Designing a minibinder for an ArsR-type helix-turn-helix protein

A lone tryptophan marks the site on this target, an HTH ArsR-type domain-containing protein from the Terrabacteria group. It sits on a beta strand, in a surface made of strands, loops and parts of helices. The binder is a helical protein of 83 residues.

The target sequence, possibly one domain of the full protein: MNRVVLVAKALSDPVRVRMLEMLTQAADEAGAGKPGGMCVCHFVKELGMGQSRVSYHMRVLREAGLVAELQVGKWTYYSLQRYALTGFIRDLEDRLTAAAGE

The starting binder: QNPYERVAEIGQEVADEVSENDPEEEEAAKKVIDAVIVFNAGGKGAEEKAIKLLKEAEEEFKKSKYKKKAREMREIVEKELAQ

This is the structural model for those sequences.
């Protein structure tokens, strides 16, 4: 699967964009007495949707490389992988503006 | 292997080993995982914040194997900050 297409598909849902925004904020707040990652239960609570729907959305984000799973004991946490987003932006620019850029 | 993947890999190894073998080290391991999260999220000041968390984990870990891994992660992050 082409990375540009895979990431674009992952970003085409407002729920998944909201999930990424939540992960960004959690990372910004990490270490101030708050965990840097977020568990499925937090998304269930904040998004008002069932665990299977949250898990589905998270799998789409993970398969696109936008989030990683981290295991601490019995808990699974999700975290943002910004380098995947940066790579997507670069790849998209290369594909769509190469002719315009010379 | 890019530095973000390397740091996440080392951090997960520490978390797995602490969980399996040394649960008393869990609080320091959580700081290692927070450092991975902060570094990979790449926000403003991410490298500095991750370095601070890793220095705290290095001091808090009791076993030298965990101190060594936290130091290895910190050195990778410090190299990225210098660039």
């Amino acid at each position: 699967m082409n990375r540009v297409v895979l990431v674009a598909k992952a970003l085409s849902d407002p729920v998944r964009v909201r999930m990424l925004e939540m992960l960004t904020q959690a990372a910004d707040e990490a270490g101030a007495g708050k965990p840097g990652g977020m568990c499925v239960c937090h998304f269930v609570k904040e998004l008002g949707m069932g665990q299977s729907r949250v898990s589905y959305h998270m799998r789409v984000l993970r398969e696109a490389g936008l989030v990683a799973e981290l295991q601490v004991g019995k808990w699974t946490y999700y975290s943002l992988q910004r380098y995947a987003l940066t790579g997507f932006i670069r790849d998209l620019e290369d594909r769509l503006t190469a002719a315009a850029g010379e | 292997q890019n530095p973000y993947e390397r740091v996440a890999e080392i951090g997960q190894e520490v978390a797995d080993e602490v969980s399996e073998n040394d649960p008393e080290e869990e609080e320091a391991a959580k700081k290692v995982i927070d450092a991975v999260i902060v570094f990979n999220a790449g926000g403003k000041g991410a490298e500095e914040k991750a370095i601070k968390l890793l220095k705290e984990a290095e001091e808090e870990f009791k076993k030298s194997k965990y101190k060594k891994k936290a130091r290895e992660m910190r050195e990778i992050v410090e190299k990225e900050l210098a660039q």

Every structure and every verdict on binding here comes from computation, not measurement. Each step mutates the incumbent, the best binder so far, and is judged against it.

Problem: Binder Asn2, in the opening loop, only grazes target Tyr83. How does asparagine 2 to aspartate rate as a change to binding?

Solution: Harmful, by prediction. The variant has no reliably modelled placement on the target. The mutation adds negative charge with little change of shape, but so faint a contact does not explain the loss.

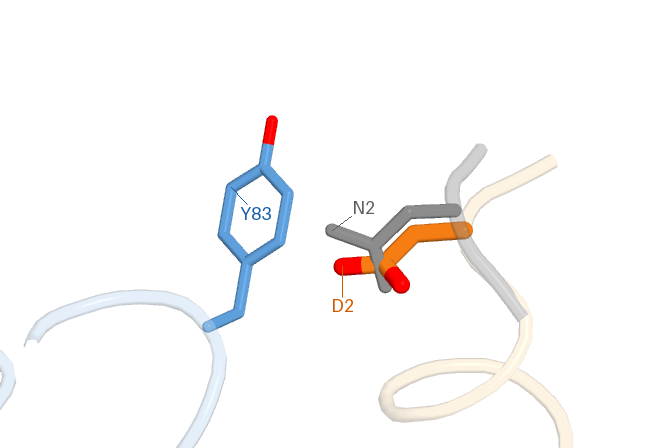
Asparagine 2 to aspartate near target Tyr83, with the old side chain gray, the new one orange and target residues blue. Here and below, any dashes link polar atoms that lie close in one sampled model; the discussion ignores those that don't recur across predictions.

Problem: Binder Ile37, on helix 2, rests against target Ala27, Gly36, Leu70 and Ser79. Suppose isoleucine 37 to methionine were introduced. What would happen to binding?

Solution: It is predicted to weaken, and the docking becomes uncertain. Both side chains are hydrophobic, so this hollow may suit compact, branched isoleucine better than a longer, more flexible chain.

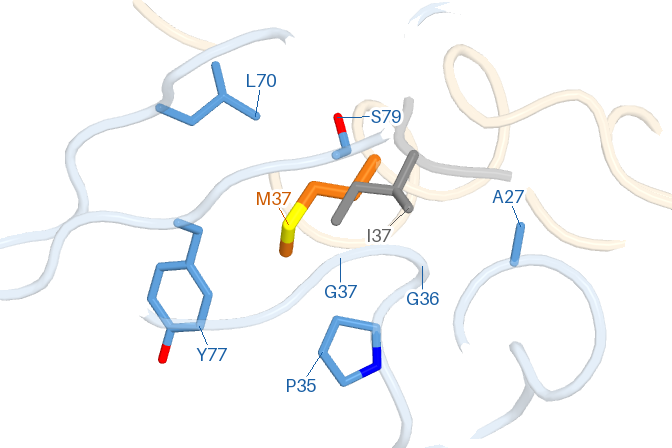
Isoleucine 37 to methionine among target Ala27, Gly36, Leu70 and Ser79.

Problem: Take tyrosine 4 to arginine, glutamate 5 to tyrosine, glutamine 12 to alanine and asparagine 40 to alanine. Tyr4 leans on target Tyr83, which Glu5 skims. Gln12 lies against target Gln71 and hydrogen bonds to its backbone, while Asn40 pairs backbone to backbone with target Arg82. Is this variant at least as good as the incumbent?

Solution: No, it is predicted to fall far short, with no dependable complex. Losing an aromatic contact and the Gln12 amide could both matter, but the mutations cannot be judged separately here.

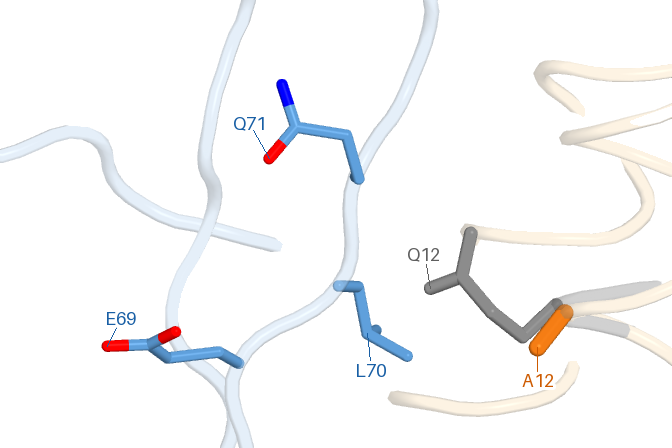
Glutamine 12 to alanine, overlaid on the incumbent's pose, beside target Glu69, Leu70 and Gln71.

Problem: Binder Ile33, on helix 2, covers target Leu70 and Val72. How would you rate isoleucine 33 to glutamine?

Solution: Very harmful, the prediction says, and no clear binding mode remains. These two target side chains form a greasy patch on the strand, where a polar amide would probably shed water without finding a hydrogen-bond partner.

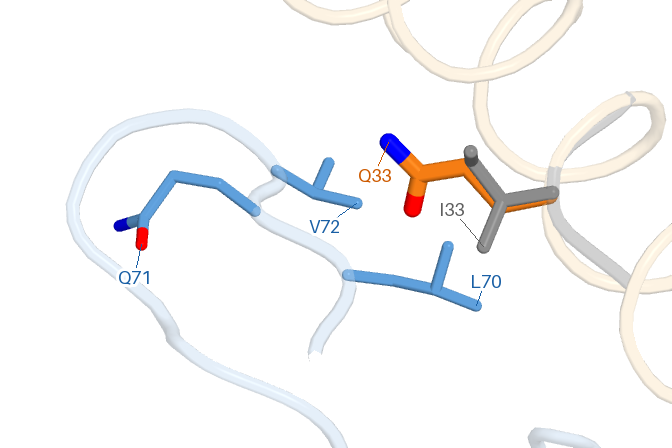
Isoleucine 33 to glutamine, overlaid on the incumbent's pose, beside target Leu70, Gln71 and Val72.

Problem: Binder Lys30, on helix 2, just reaches target Val72. What would lysine 30 to glutamate do to binding?

Solution: It is expected to weaken greatly, and the binder finds no settled position. Reversing the charge or shortening the hydrocarbon stem may be responsible, though the light contact says little about why.

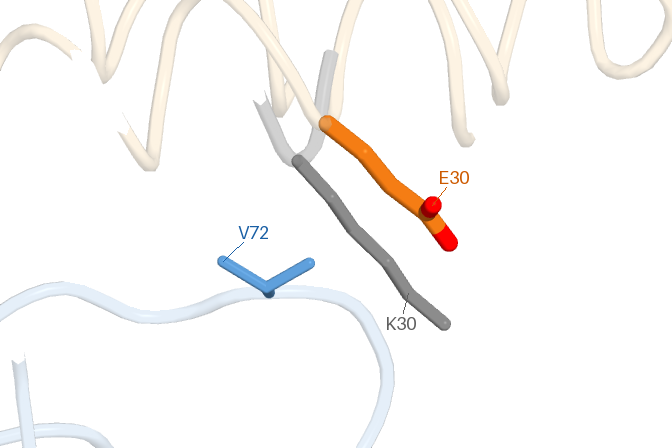
Lysine 30 to glutamate near target Val72.

Problem: Consider asparagine 2 to arginine, glutamate 5 to arginine, serine 19 to aspartate and lysine 49 to alanine. Asn2 and Glu5 brush target Tyr83, and Ser19 brushes target Gly73. Lys49, on helix 3, hydrogen bonds to the backbone of target Asp28 and Ala30 and rests on Ala30. Does the variant match the incumbent?

Solution: No, it is predicted to be much weaker, and its placement is unreliable. Alanine cannot make the lysine's hydrogen bonds, but the other charge changes may share the blame.

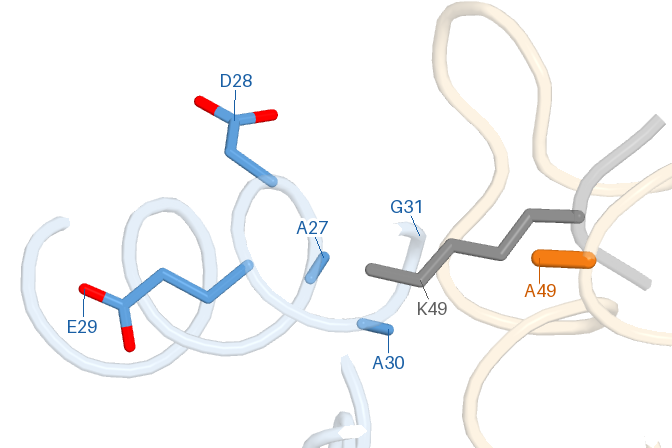
Lysine 49 to alanine beside target residues Ala27 through Gly31.

Problem: Binder Asp16, Glu26 and Gly42 lightly touch target Gln71, Val72 and Arg82, respectively, and Ile33 covers target Leu70 and Val72. How do aspartate 16 to glutamate, glutamate 26 to glutamine, isoleucine 33 to methionine and glycine 42 to phenylalanine rate together?

Solution: Strongly harmful in the model, which yields no trustworthy arrangement. Methionine may fit the patch poorly, or phenylalanine may strain a loop that relies on glycine's flexibility. Neither is tested alone.

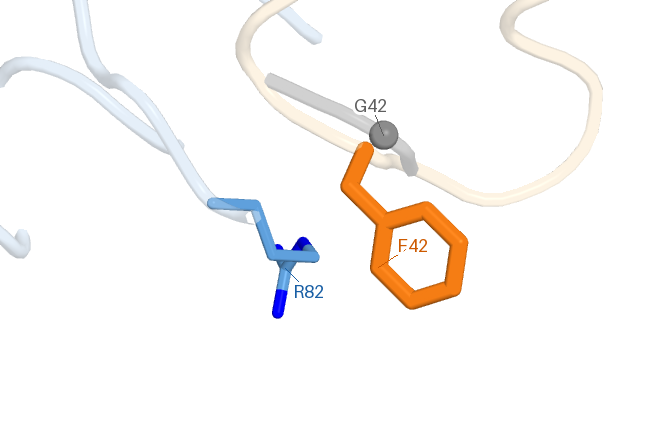
Glycine 42 to phenylalanine, overlaid on the incumbent's pose, near target Arg82.

Problem: Suppose glutamate 5 to glutamine came with valine 36, isoleucine 37 and valine 38 each to alanine. Ile37 fills its hollow beside target Leu70, while Glu5 grazes target Tyr83, Val36 grazes Leu70, and Val38 grazes Ala27 and Ala30. What happens to binding?

Solution: It is predicted to drop sharply, leaving the docking unresolved. Trimming neighboring branched side chains plausibly strips helix 2 of hydrophobic surface, although no single mutation can be blamed.

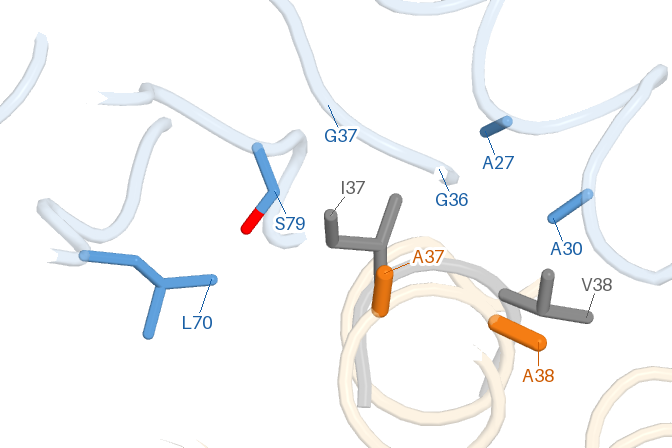
Isoleucine 37 and valine 38 to alanine near target Ala27, Ala30, Gly36, Leu70 and Ser79.

Problem: Binder Asp34, on helix 2, hydrogen bonds to the backbone of target Gly36. Does aspartate 34 to arginine meet the incumbent's standard?

Solution: Yes, it is predicted to surpass it, and becomes the incumbent. Arg34 gives up the hydrogen bond and lies against target Pro35. Binder Glu5, Glu26 and Ile37 gain packing with target Tyr83, Val72 and Gly37, respectively, while Gln12 loses its packing with Gln71 and Ile37 with Ala27. The long side chain may reach the target's glycine-rich loop more comfortably, letting the binder settle differently.

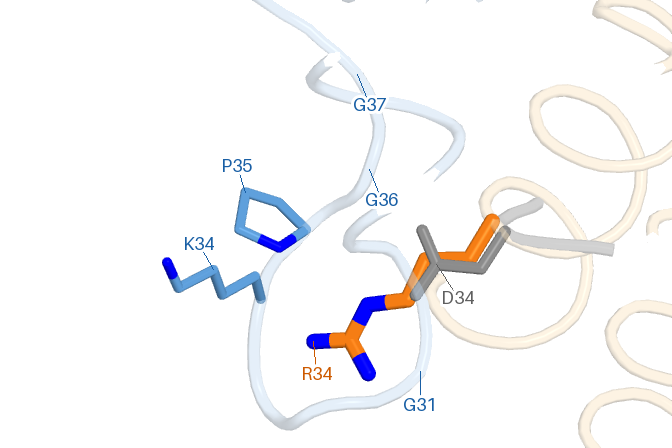
Aspartate 34 to arginine beside target Gly31, Lys34, Pro35, Gly36 and Gly37.

Problem: Binder Ala8, on helix 1, makes no lasting contact with the target. How does alanine 8 to arginine rate?

Solution: Beneficial, by prediction, and it is carried forward. Arg8 stretches along target Ala68, Leu70 and Gln81 and hydrogen bonds to Gln81. Binder Ile37 regains target Ala27, though Arg34 leaves target Pro35 and Lys49 loses its bond to target Asp28. Arginine likely fills empty space, with its stem on nonpolar surface and its tip meeting a polar partner.

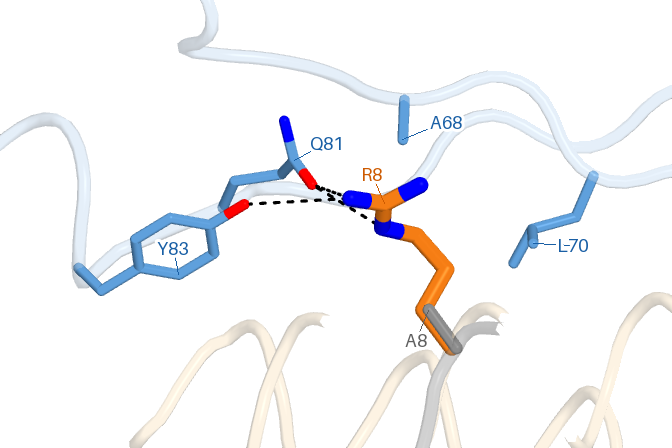
Alanine 8 to arginine beside target Ala68, Leu70, Gln81 and Tyr83.

Problem: Binder Tyr4, on helix 1, leans on target Tyr83. What would follow from tyrosine 4 to phenylalanine?

Solution: Binding is expected to weaken. Phe4 still meets Tyr83, so the contacts do not account for the decline. The missing hydroxyl may have suited the wet rim of the interface.

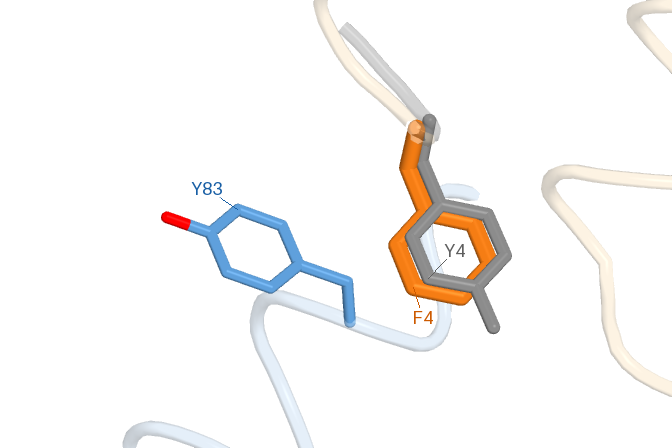
Tyrosine 4 to phenylalanine beside target Tyr83.

Problem: Binder Gln12, on helix 1, now lies against target Leu70 and Gln71 and hydrogen bonds to the Gln71 backbone. Does glutamine 12 to histidine clear the incumbent's bar?

Solution: No, it is predicted to miss by a wide margin, with no convincing pose. Histidine can form hydrogen bonds, but its rigid ring probably cannot reproduce glutamine's reach and angle toward the strand.

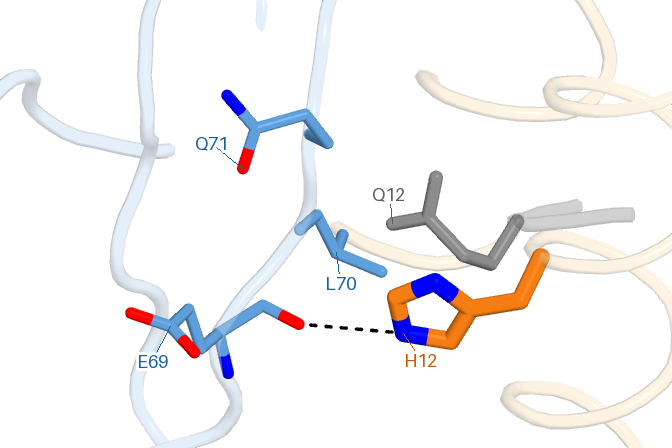
Glutamine 12 to histidine beside target Glu69, Leu70 and Gln71.

Problem: Binder Arg8 spans target Ala68, Leu70 and Gln81, bonding to the last, and Lys30 rests on target Val72. Ala15 skims target Gln71 and Val72, and Gly43 skims Arg82. How would you rate arginine 8 to asparagine, alanine 15 to valine, lysine 30 to histidine and glycine 43 to phenylalanine together?

Solution: Severely harmful, as computed, and the complex is poorly defined. Two long side chains shorten and two small ones grow, so either lost reach or crowding could be responsible.

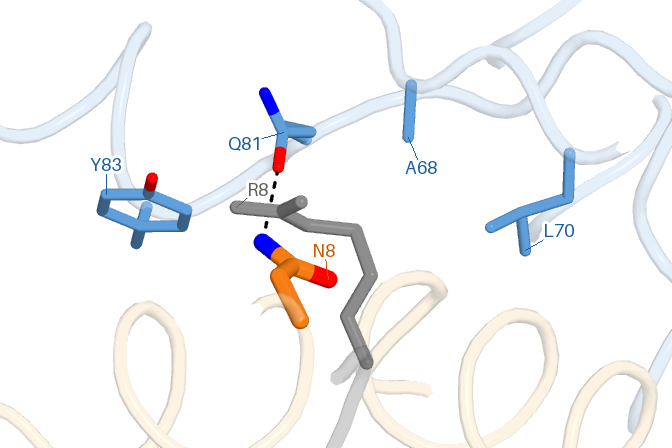
Arginine 8 to asparagine beside target Ala68, Leu70, Gln81 and Tyr83.

Problem: With binder Tyr4 resting on target Tyr83, suppose tyrosine 4 to histidine were introduced. How would binding respond?

Solution: It is predicted to weaken. His4 only brushes Tyr83, and binder Arg8 loses touch with target Ala68. The smaller ring seems to cover less of its partner in this setting.

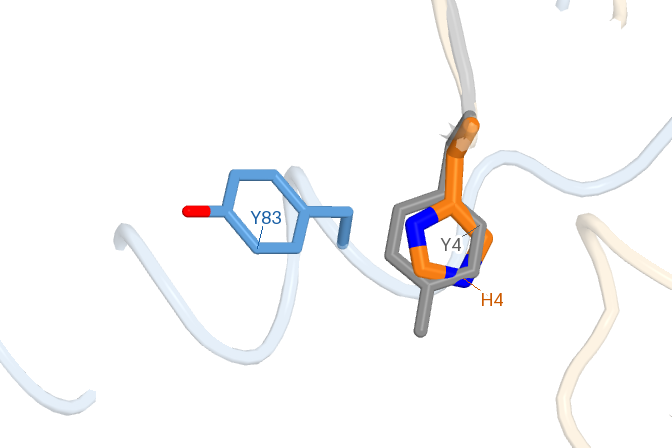
Tyrosine 4 to histidine beside target Tyr83.

Problem: Binder Gln12 contacts target Leu70 and Gln71 and bonds to the Gln71 backbone. Is glutamine 12 to alanine, on its own, as good as the incumbent?

Solution: No, predicted binding is far poorer, and the binder has no assured placement. Since neither a small side chain nor a polar ring substitutes, glutamine's precisely placed amide probably anchors helix 1 to the strand.

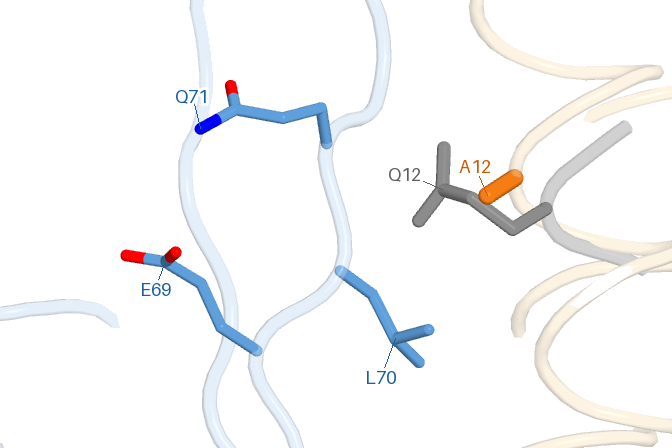
Glutamine 12 to alanine beside target Glu69, Leu70 and Gln71.

Problem: How do tyrosine 4 to phenylalanine, arginine 8 to serine, alanine 41 to glycine and leucine 53 to glutamine rate together? Tyr4 meets target Tyr83, Arg8 spans Ala68, Leu70 and Gln81, Ala41 sits against Leu80, and Leu53 grazes Ala30.

Solution: Very harmful, by prediction. Phe4 keeps Tyr83, but Ser8 hardly reaches Leu70 and Gln81, and Gln53 has no lasting contact. Gly41 trades the Leu80 packing for a backbone hydrogen bond to target Arg82. Binder Arg34 gains a bond to the backbone of target Lys34, while Glu5 loses one to Tyr83. The thinner packing probably outweighs the new bonds, though the cost cannot be divided among the mutations.

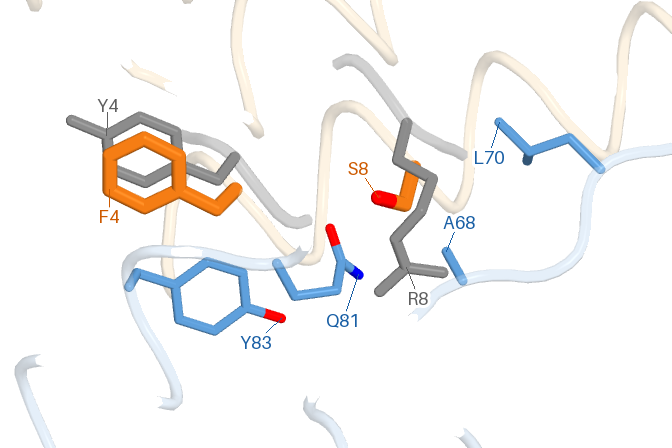
Arginine 8 to serine and tyrosine 4 to phenylalanine beside target Ala68, Leu70, Gln81 and Tyr83.

Problem: Suppose tyrosine 4 to histidine, arginine 6 to leucine, glutamate 26 to isoleucine and serine 64 to glutamate were introduced. Tyr4 rests on target Tyr83 and Glu26 on target Val72, while Arg6 and Ser64 have no persistent target contact. What would happen to binding?

Solution: It is predicted to improve, and the variant becomes the incumbent. His4 lies against Tyr83, Ile26 against Val72, and Leu6 and Glu64 stay clear of the target. Binder Asn40 gains packing with target Gln81, while Glu5 loses its bond to Tyr83 and Val38 leaves Ala30. Isoleucine is a natural partner for valine, but no variant isolates it. Histidine alone was unfavorable, so its companions presumably offset or alter its effect.

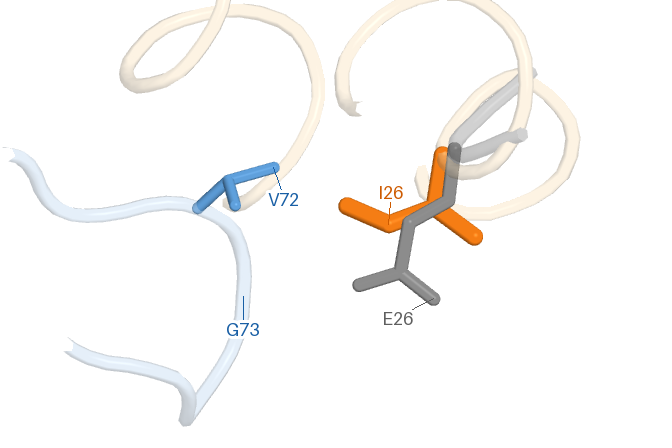
Glutamate 26 to isoleucine beside target Val72 and Gly73.

That variant is the best overall, with a confidently modelled interface and far better predicted binding than the start. It carries aspartate 34 to arginine, alanine 8 to arginine and the four mutations of the last step.

The final binder: QNPHELVREIGQEVADEVSENDPEEIEAAKKVIRAVIVFNAGGKGAEEKAIKLLKEAEEEFKKEKYKKKAREMREIVEKELAQ

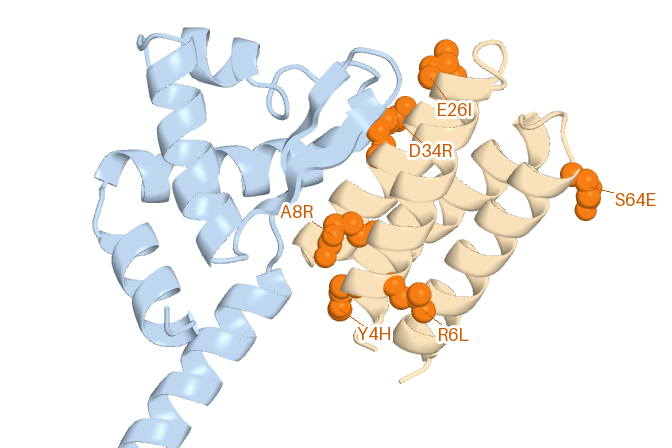
The whole final complex, with the target pale blue, the binder pale orange and side chains that differ from the start as orange spheres.

The predictions favor a binder that covers target Leu70 and Val72 with branched hydrophobic side chains. Binder Ile33 and Ile37 are central, joined by Val36 and Ile26. Along the same strand, they favor glutamine at binder position 12, bonded to the backbone of target Gln71, and arginine at 8, reaching across target Leu70 to Gln81.

Around this core, the models favor binder Lys30 against target Val72 and Trp75, and Arg34, which ends up against target Ala30 and Gly31. Binder Asn40 and Ala41 hold target Arg82 through backbone hydrogen bonds. Target Tyr83 is met by a ring at binder position 4, where tyrosine is preferred among single mutations and histidine succeeds only in company.

The predictions argue against replacing Gln12, putting a polar residue at 33 or methionine at 37, and placing an acid at 2 or 30. Combinations that shorten Arg8 or trim the hydrophobic face of helix 2 are also disfavored.